The target was a DUF3211 domain-containing protein from Thermofilum sp., or possibly one domain of it: MQNFRLANPEALVDIYRRVAQEAAPAKNVSRGGADLRKLDEAGSNLELVITYVYKPGRFAKEKTVVAVVPVKRAENGVFVGEVGATVIRVLSMKKGNLEEEWSGSLEEAKAQLPEVVGAFEADMEALTKTLSKRS

The starting design was a 77-residue minibinder: MEPFSEEERELAGNPYGFMLARQFRRAAREAGGDPAARRAIRERSRAAFEEELENVSDPEKRRRYRRAFERLLRAHE

Modelled complex:
Amino acid sequence: MQNFRLANPEALVDIYRRVAQEAAPAKNVSRGGADLRKLDEAGSNLELVITYVYKPGRFAKEKTVVAVVPVKRAENGVFVGEVGATVIRVLSMKKGNLEEEWSGSLEEAKAQLPEVVGAFEADMEALTKTLSKRS
Amino acid sequence: MEPFSEEERELAGNPYGFMLARQFRRAAREAGGDPAARRAIRERSRAAFEEELENVSDPEKRRRYRRAFERLLRAHE
């Protein structure tokens, strides 16, 4: 999975939203949205947080699945999205409490959540292509 | 699968808040026309959301997320 690159991380969420709006429907998966989190005061370590909803069947409870993509400023000032380092989190409600049901690497998530990972990979491929054209 | 409201999309960067919004919409729909049940669901959901919001350190994001969640609650009064 290729990394994406962009000079202005503030545009990332809007570009992702356009990509997601134009994406082909994914089976049992809906795209919730995204936001960009700042991990340090300098703004050099960011996270693109993408939310999916997964409902594998009529009687299955829907699950919130979050892809957390590291986005780091390189020495040349360009931000790099490290798609291969994505962490996938599954959130649930248990006994009335919010809990993380599962988390893992992108590779681990392929085995557990193939439909969500498929949507995520398609979204990242489209995002990478869009950002390459804008550079 | 149910389409996302504008409020839910605004909450996407706060995944637990997003999940609470989704669950609130479901509970509100299942309560139907019972005003007491609807009020109880709104108050429980607000309390849970405010507790989760304590984990958001960025004041601008806290304000934005709170505004979105409260707008969602008002839509189901």
């Amino acid at each position: 999975m290729q990394n994406f690159r962009l000079a202005n991380p503030e545009a990332l969420v809007d570009i992702y939203r356009r990509v997601a709006q134009e994406a082909a429907p994914a089976k049992n998966v809906s795209r919730g949205g995204a936001d960009l989190r700042k991990l340090d005061e300098a703004g050099s370590n960011l996270e693109l947080v993408i939310t999916y909803v997964y409902k594998p069947g009529r009687f299955a409870k829907e699950k919130t699945v979050v892809a957390v993509v590291p986005v780091k400023r390189a020495e040349n000032g360009v931000f790099v999205g490290e798609v291969g380092a994505t962490v996938i989190r599954v959130l649930s409600m248990k006994k009335g409490n919010l809990e993380e049901e599962w988390s893992g690497s992108l590779e681990e998530a392929k085995a557990q959540l193939p439909e969500v990972v498929g949507a995520f990979e398609a979204d990242m491929e489209a995002l990478t292509k869009t950002l390459s054209k804008r550079s | 699968m149910e389409p996302f409201s504008e409020e839910e999309r605004e909450l996407a960067g706060n995944p637990y808040g997003f999940m609470l919004a989704r669950q609130f919409r479901r509970a509100a729909r299942e309560a139907g026309g019972d005003p007491a049940a609807r009020r109880a669901i709104r108050e429980r959901s607000r309390a849970a959301f405010e507790e989760e919001l304590e984990n958001v350190s960025d004041p601008e994001k806290r304000r934005r997320y709170r505004r979105a969640f409260e707008r969602l609650l008002r839509a189901h009064e």

The site lay mostly on the target's strands, where Val49, Thr51, Val53, Thr64, Val66, Leu91, Met93 and Leu98 offered packing surface, alongside the charged Asp35, Glu62 and Arg89. The binder laid its second helix on this surface, its N-terminal loop near target residues 29 to 32, and its fourth helix by Asp35. All structures and binding effects described here were predicted from computer-built interfaces, and none was measured. Each variant was made from the best design so far, called the parent sequence, and compared with it.

The first variant put leucine in place of Phe4, a binder loop residue that lay against the target's Ser30, Arg31, Gly32 and Val53. Predicted binding went up, and the change was kept. Leucine touched only Gly32, so the contacts did not explain the gain, though a smaller hydrophobic group may have fitted the loop more easily.

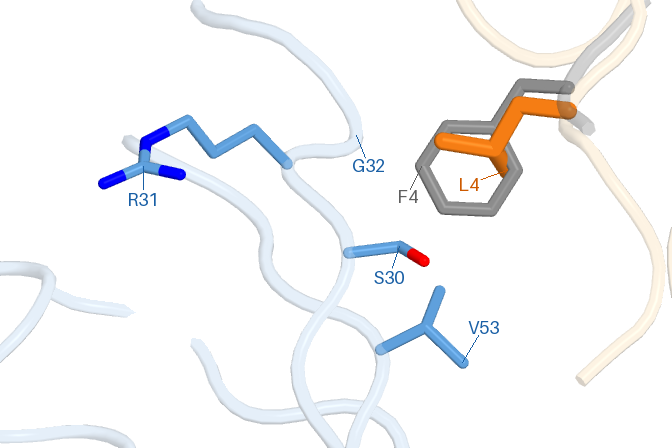
Leucine (orange) in place of Phe4 (gray), with the target's Ser30, Arg31, Gly32 and Val53 in blue. Throughout, dashed lines are the polar contacts of just the one model drawn; some don't hold up in repeat predictions, and the text doesn't count them.

Next, in the second helix, came phenylalanine in place of Tyr16 and lysine in place of Arg26. The tyrosine had rested on target Leu91 and Leu98, and the arginine had formed a salt bridge with target Glu62. Carrying both changes, the binder was about unchanged in predicted binding, and the parent sequence stayed. Phenylalanine preserved the packing, while lysine made no lasting contact, suggesting that the hydroxyl and this salt bridge were both dispensable.

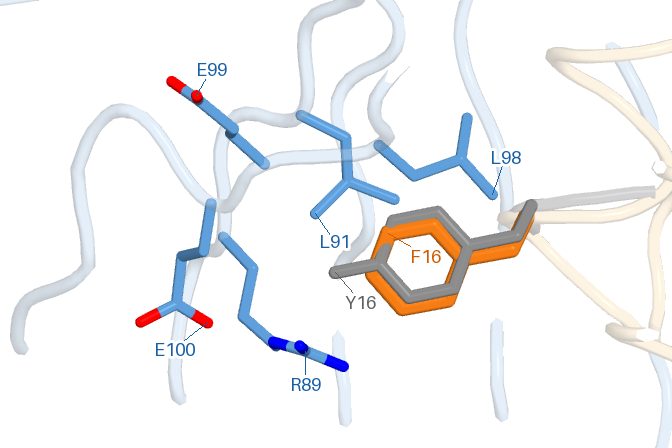
Phenylalanine in place of Tyr16, near target Arg89, Leu91 and Leu98.

Tyrosine was then tried in place of Met1, which stretched across target residues 28 to 30 and 53 to 55. The change was predicted to be unfavorable and was dropped. Tyrosine hydrogen-bonded to Ser30 and touched Lys55 but lost Asn28, Val29, Val53 and Tyr54. A flat, rigid ring probably followed this surface less well than an aliphatic chain.

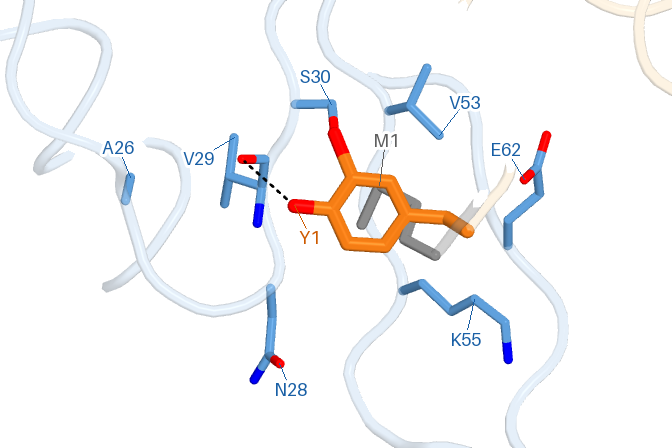
Tyrosine in place of Met1, near target Asn28, Val29, Ser30, Val53 and Lys55.

Another variant had threonine in place of both Ala12 and Phe18. The alanine, in the first helix, sat against target Gly33 and made a backbone hydrogen bond to Thr51, while the phenylalanine covered Gly32, Thr51, Val53 and Thr64. The pair was computed to be far worse than the parent sequence and was discarded. No reliable bound arrangement emerged. Crowding at position 12 or a cavity at 18 could have been responsible.

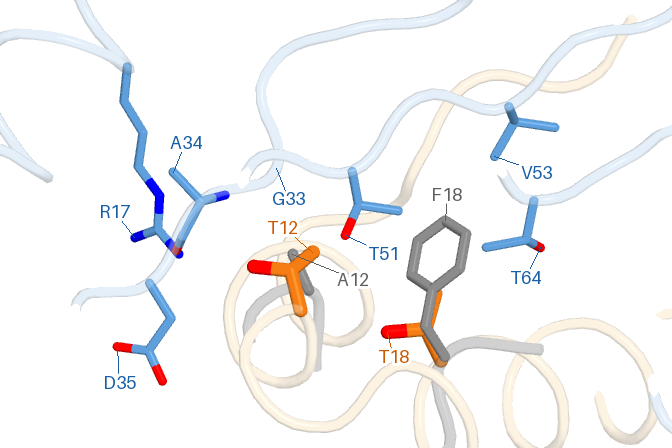
Threonine in place of Ala12 and Phe18, near target Gly33, Ala34, Thr51, Val53 and Thr64.

Lysine in place of that same Ala12 came with glutamate in place of Met19, which lay among the target's Thr64, Leu91, Ser92, Met93 and Leu98. These changes left the binder far weaker in prediction and were not kept. The complex could not be modelled confidently. Burying a charge in the largely nonpolar patch was probably costly, although the long lysine may also have clashed.

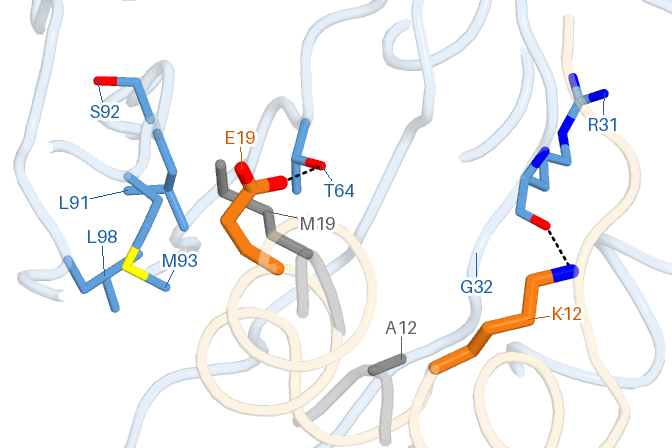
Glutamate in place of Met19 and lysine in place of Ala12, with target Arg31, Gly32, Thr64, Leu91 and Met93.

Histidine in place of Leu4, which touched target Gly32, was combined with leucine in place of Tyr16, the partner of target Leu91 and Leu98. Predicted binding fell sharply, and the parent sequence stood. The binder's placement became uncertain. Either added polarity at position 4 or the missing ring at 16 might have been the cause.

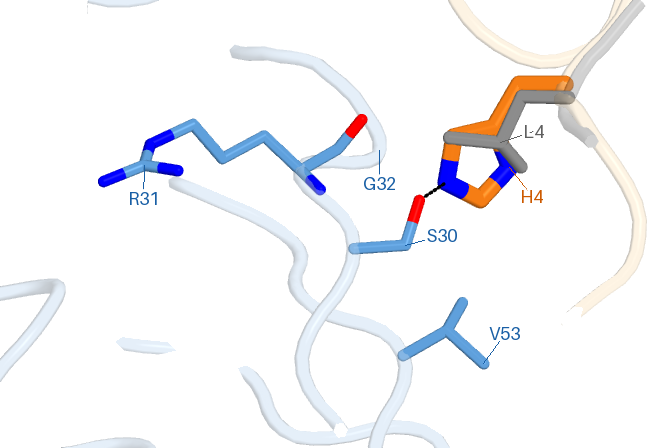
Histidine in place of Leu4, near target Ser30, Arg31, Gly32 and Val53.

Glutamine in place of Arg9, in the first helix, accompanied lysine in place of Gly13, in the following loop. The old residues only grazed target Gly32 and Asp35, respectively. With these changes the binder was severely impaired in predicted binding, and both were dropped. No dependable complex was found, which such slight contacts did not explain. Glycine may have allowed a backbone turn that lysine resisted.

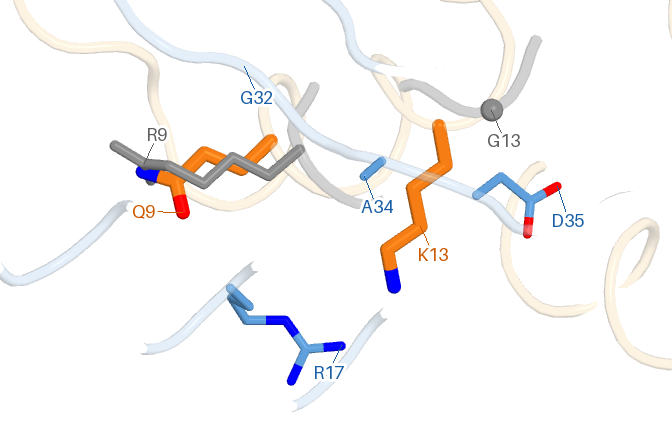
Lysine in place of Gly13 and glutamine in place of Arg9, near target Arg17, Gly32, Ala34 and Asp35.

Alanine was then put in place of Arg22, a second-helix residue that formed a salt bridge with target Glu62. The change was strongly unfavorable for predicted binding and was rejected. The binder had no well-defined position on the target. Since nothing else had changed, the arginine's charge or reach appeared to matter greatly.

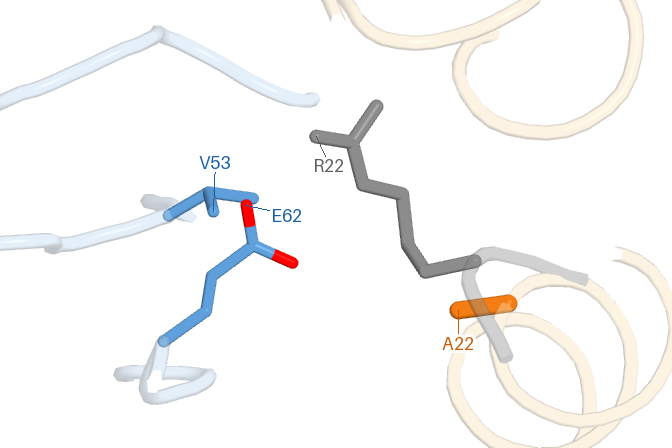
Alanine in place of Arg22, near target Val53 and Glu62.

Glutamine in place of Arg22 set a longer, polar side chain at the site of the same salt bridge. It too was computed to be far worse and was dropped. Again no trustworthy complex formed, suggesting that a neutral hydrogen-bonding group could not stand in for arginine.

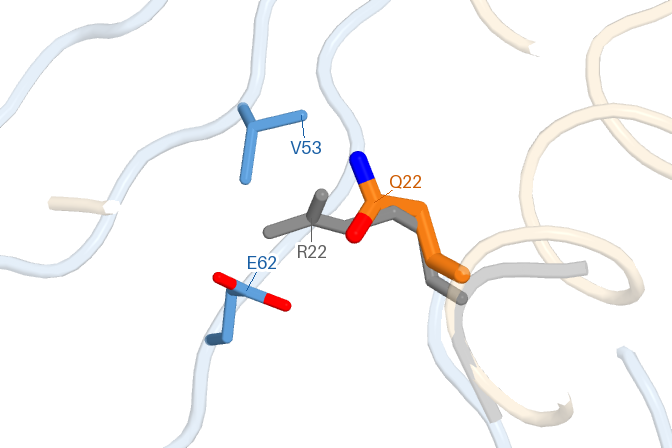
Glutamine in place of Arg22, near target Val53 and Glu62.

Asparagine in place of Arg22 was paired with isoleucine in place of Gln23, which leaned on target Met93. The pair made the binder much weaker in prediction and was set aside. The binding arrangement was unresolved. Losing the arginine could account for this alone, so little was learned about isoleucine.

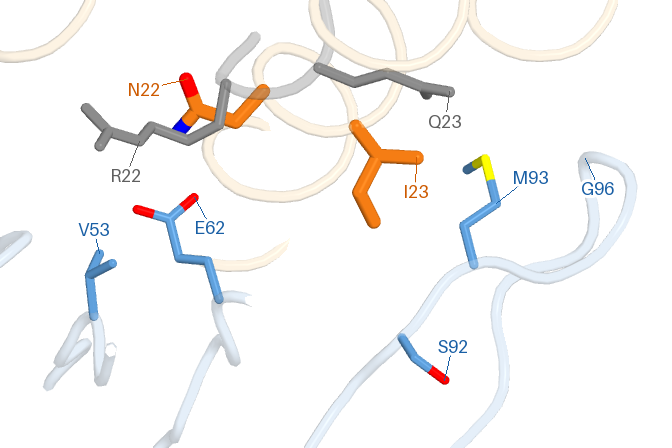
Isoleucine in place of Gln23 and asparagine in place of Arg22, near target Val53, Glu62 and Met93.

The next variant had methionine in place of Ala28, a second-helix residue with no regular target contact, and phenylalanine in place of Arg64, which reached from the fourth helix to form a salt bridge with target Asp35. Predicted binding rose, and both changes entered the parent sequence. Neither new residue engaged the target consistently, and binder Tyr65 lost its hydrogen bond to Asp35. The contacts offered no explanation, though packing within the binder may have improved.

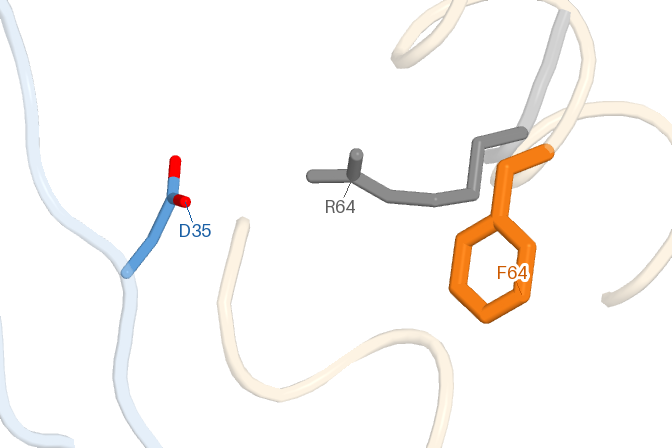
Phenylalanine in place of Arg64, near target Asp35.

Phenylalanine in place of Leu20, which touched target Leu98, came with glycine in place of Arg26, a partner of target Glu62. Carrying these, the binder was greatly impaired in predicted binding, and neither was retained. Phenylalanine met Met93 instead of Leu98, and glycine made no steady contact. Because the lysine variant had lost the same salt bridge without evident harm, likelier causes were glycine loosening the helix or the ring fitting poorly.

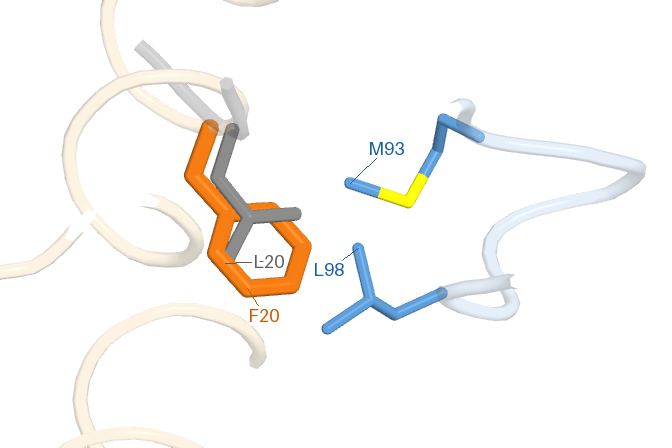
Phenylalanine in place of Leu20, near target Met93 and Leu98.

Valine in place of Met1, on the target patch around Val29 and Val53, was combined with glutamate in place of Pro15, a second-helix residue against target Val49 and Val66. The pair was predicted to be favorable and was carried forward. Valine kept all of methionine's partners except Tyr54, while glutamate formed a salt bridge with Arg89 and touched Leu91. Binder Leu4 gained contact with Ser30 and Val53, and Arg9 with Gly32, although Ala12 and Tyr16 lost hydrogen bonds to Thr51 and Arg89. The new charge pair plausibly helped, but neither change was tested alone.

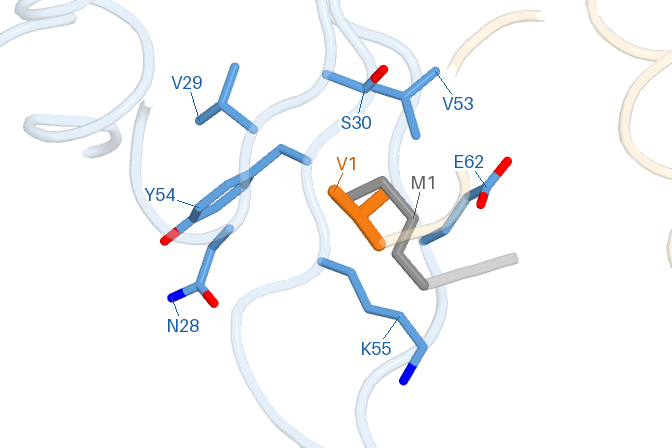
Valine in place of Met1, near target Asn28, Val29, Ser30, Val53 and Lys55.

Histidine in place of Val1, which touched target residues 28 to 30, Val53 and Lys55, was tried with tyrosine in place of Gln23, beside target Met93. The variant was computed to be far worse and was discarded. Histidine hydrogen-bonded to Ser30 but lost Asn28, Val29 and Val53, much as tyrosine had there. Tyr23 reached Met93 and Gly96, and Ala12 regained its bond to Thr51, but Leu4 and Arg9 lost contacts. The ring at position 1 may have dislodged the binder's N-terminal segment, though Tyr23 could have contributed.

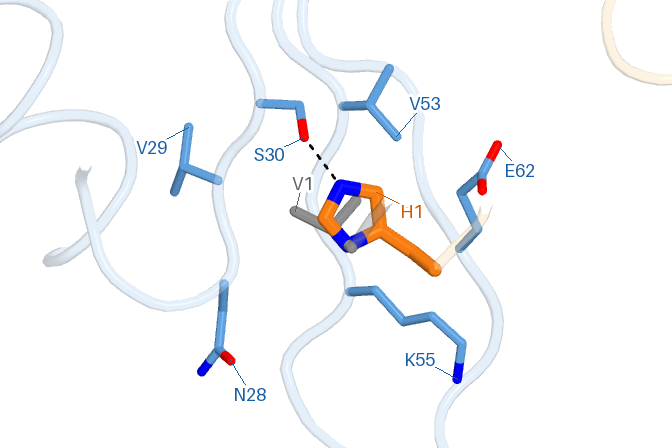
Histidine in place of Val1, near target Asn28, Val29, Ser30, Val53 and Lys55.

Tyrosine was then put in place of both Arg9, now against target Gly32 and Gly33, and Arg22, which touched target Val53 and paired with Glu62. This left the binder far weaker in prediction, and the parent sequence was retained. No convincing complex was obtained, as with every other replacement of Arg22, so the effect of Tyr9 remained unclear.

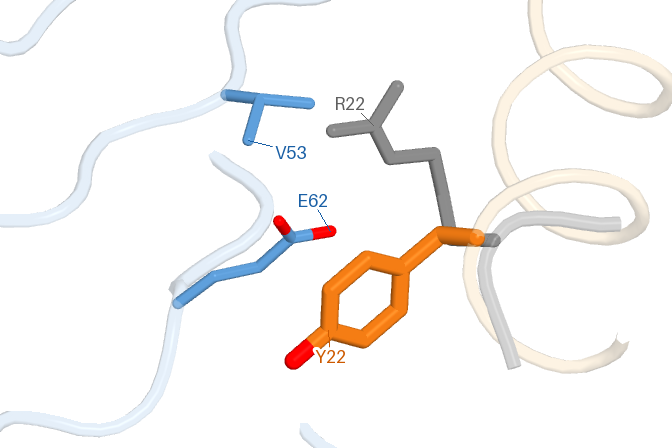
Tyrosine in place of Arg22, overlaid on the parent's bound position near target Val53 and Glu62.

Phenylalanine in place of Asn14, a loop residue without steady target contact, came with leucine in place of Met19, on the target patch around Leu91. Predicted binding went up, and both changes were kept. Leucine held Thr64, Leu91 and Ser92 but gave up Met93 and Leu98, while phenylalanine made no regular contact. Binder Leu4 gained Arg31, and Val1 lost Ser30. These shifts did not clearly explain the gain, which may have come from leucine's lower flexibility or from phenylalanine steadying the loop.

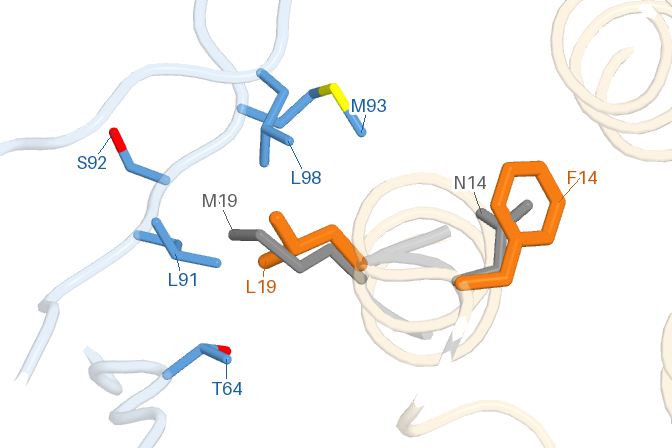
Leucine in place of Met19 and phenylalanine in place of Asn14, near target Thr64, Leu91, Ser92, Met93 and Leu98.

This variant was the best overall, with a confidently modelled interface and far better predicted binding than the starting design. It carried Val1, Leu4, Phe14, Glu15, Leu19, Met28 and Phe64: VEPLSEEERELAGFEYGFLLARQFRRAMREAGGDPAARRAIRERSRAAFEEELENVSDPEKRRFYRRAFERLLRAHE

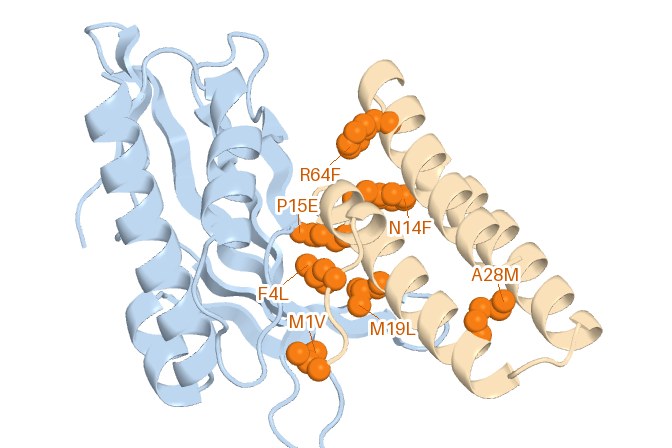
The final complex, with the target pale blue, the binder pale orange and the changed side chains as orange spheres.

The predictions favored a nonpolar center bordered by matched charges. The clearest preference was for binder Arg22 opposite target Glu62, since alanine and glutamine each sufficed to upset the complex. Glutamate at binder position 15 paired with target Arg37 and Arg89 in the final model, where binder Lys61 and Tyr65 engaged Asp35. The salt bridges from binder positions 26 and 64 appeared expendable.

For packing, the predictions favored aliphatic residues at binder positions 1 and 4, along the target's 28 to 32 loop and Val53. They also favored a ring at 16, phenylalanine at 18 over target Thr51, Val53 and Thr64, and leucine at 19 against Leu91, with small residues at 12 and 13, though this evidence came from paired changes. The changes to avoid were, most firmly, removing Arg22 or putting an aromatic ring at position 1, and, more tentatively, placing a charge at 19 or a glycine within the second helix.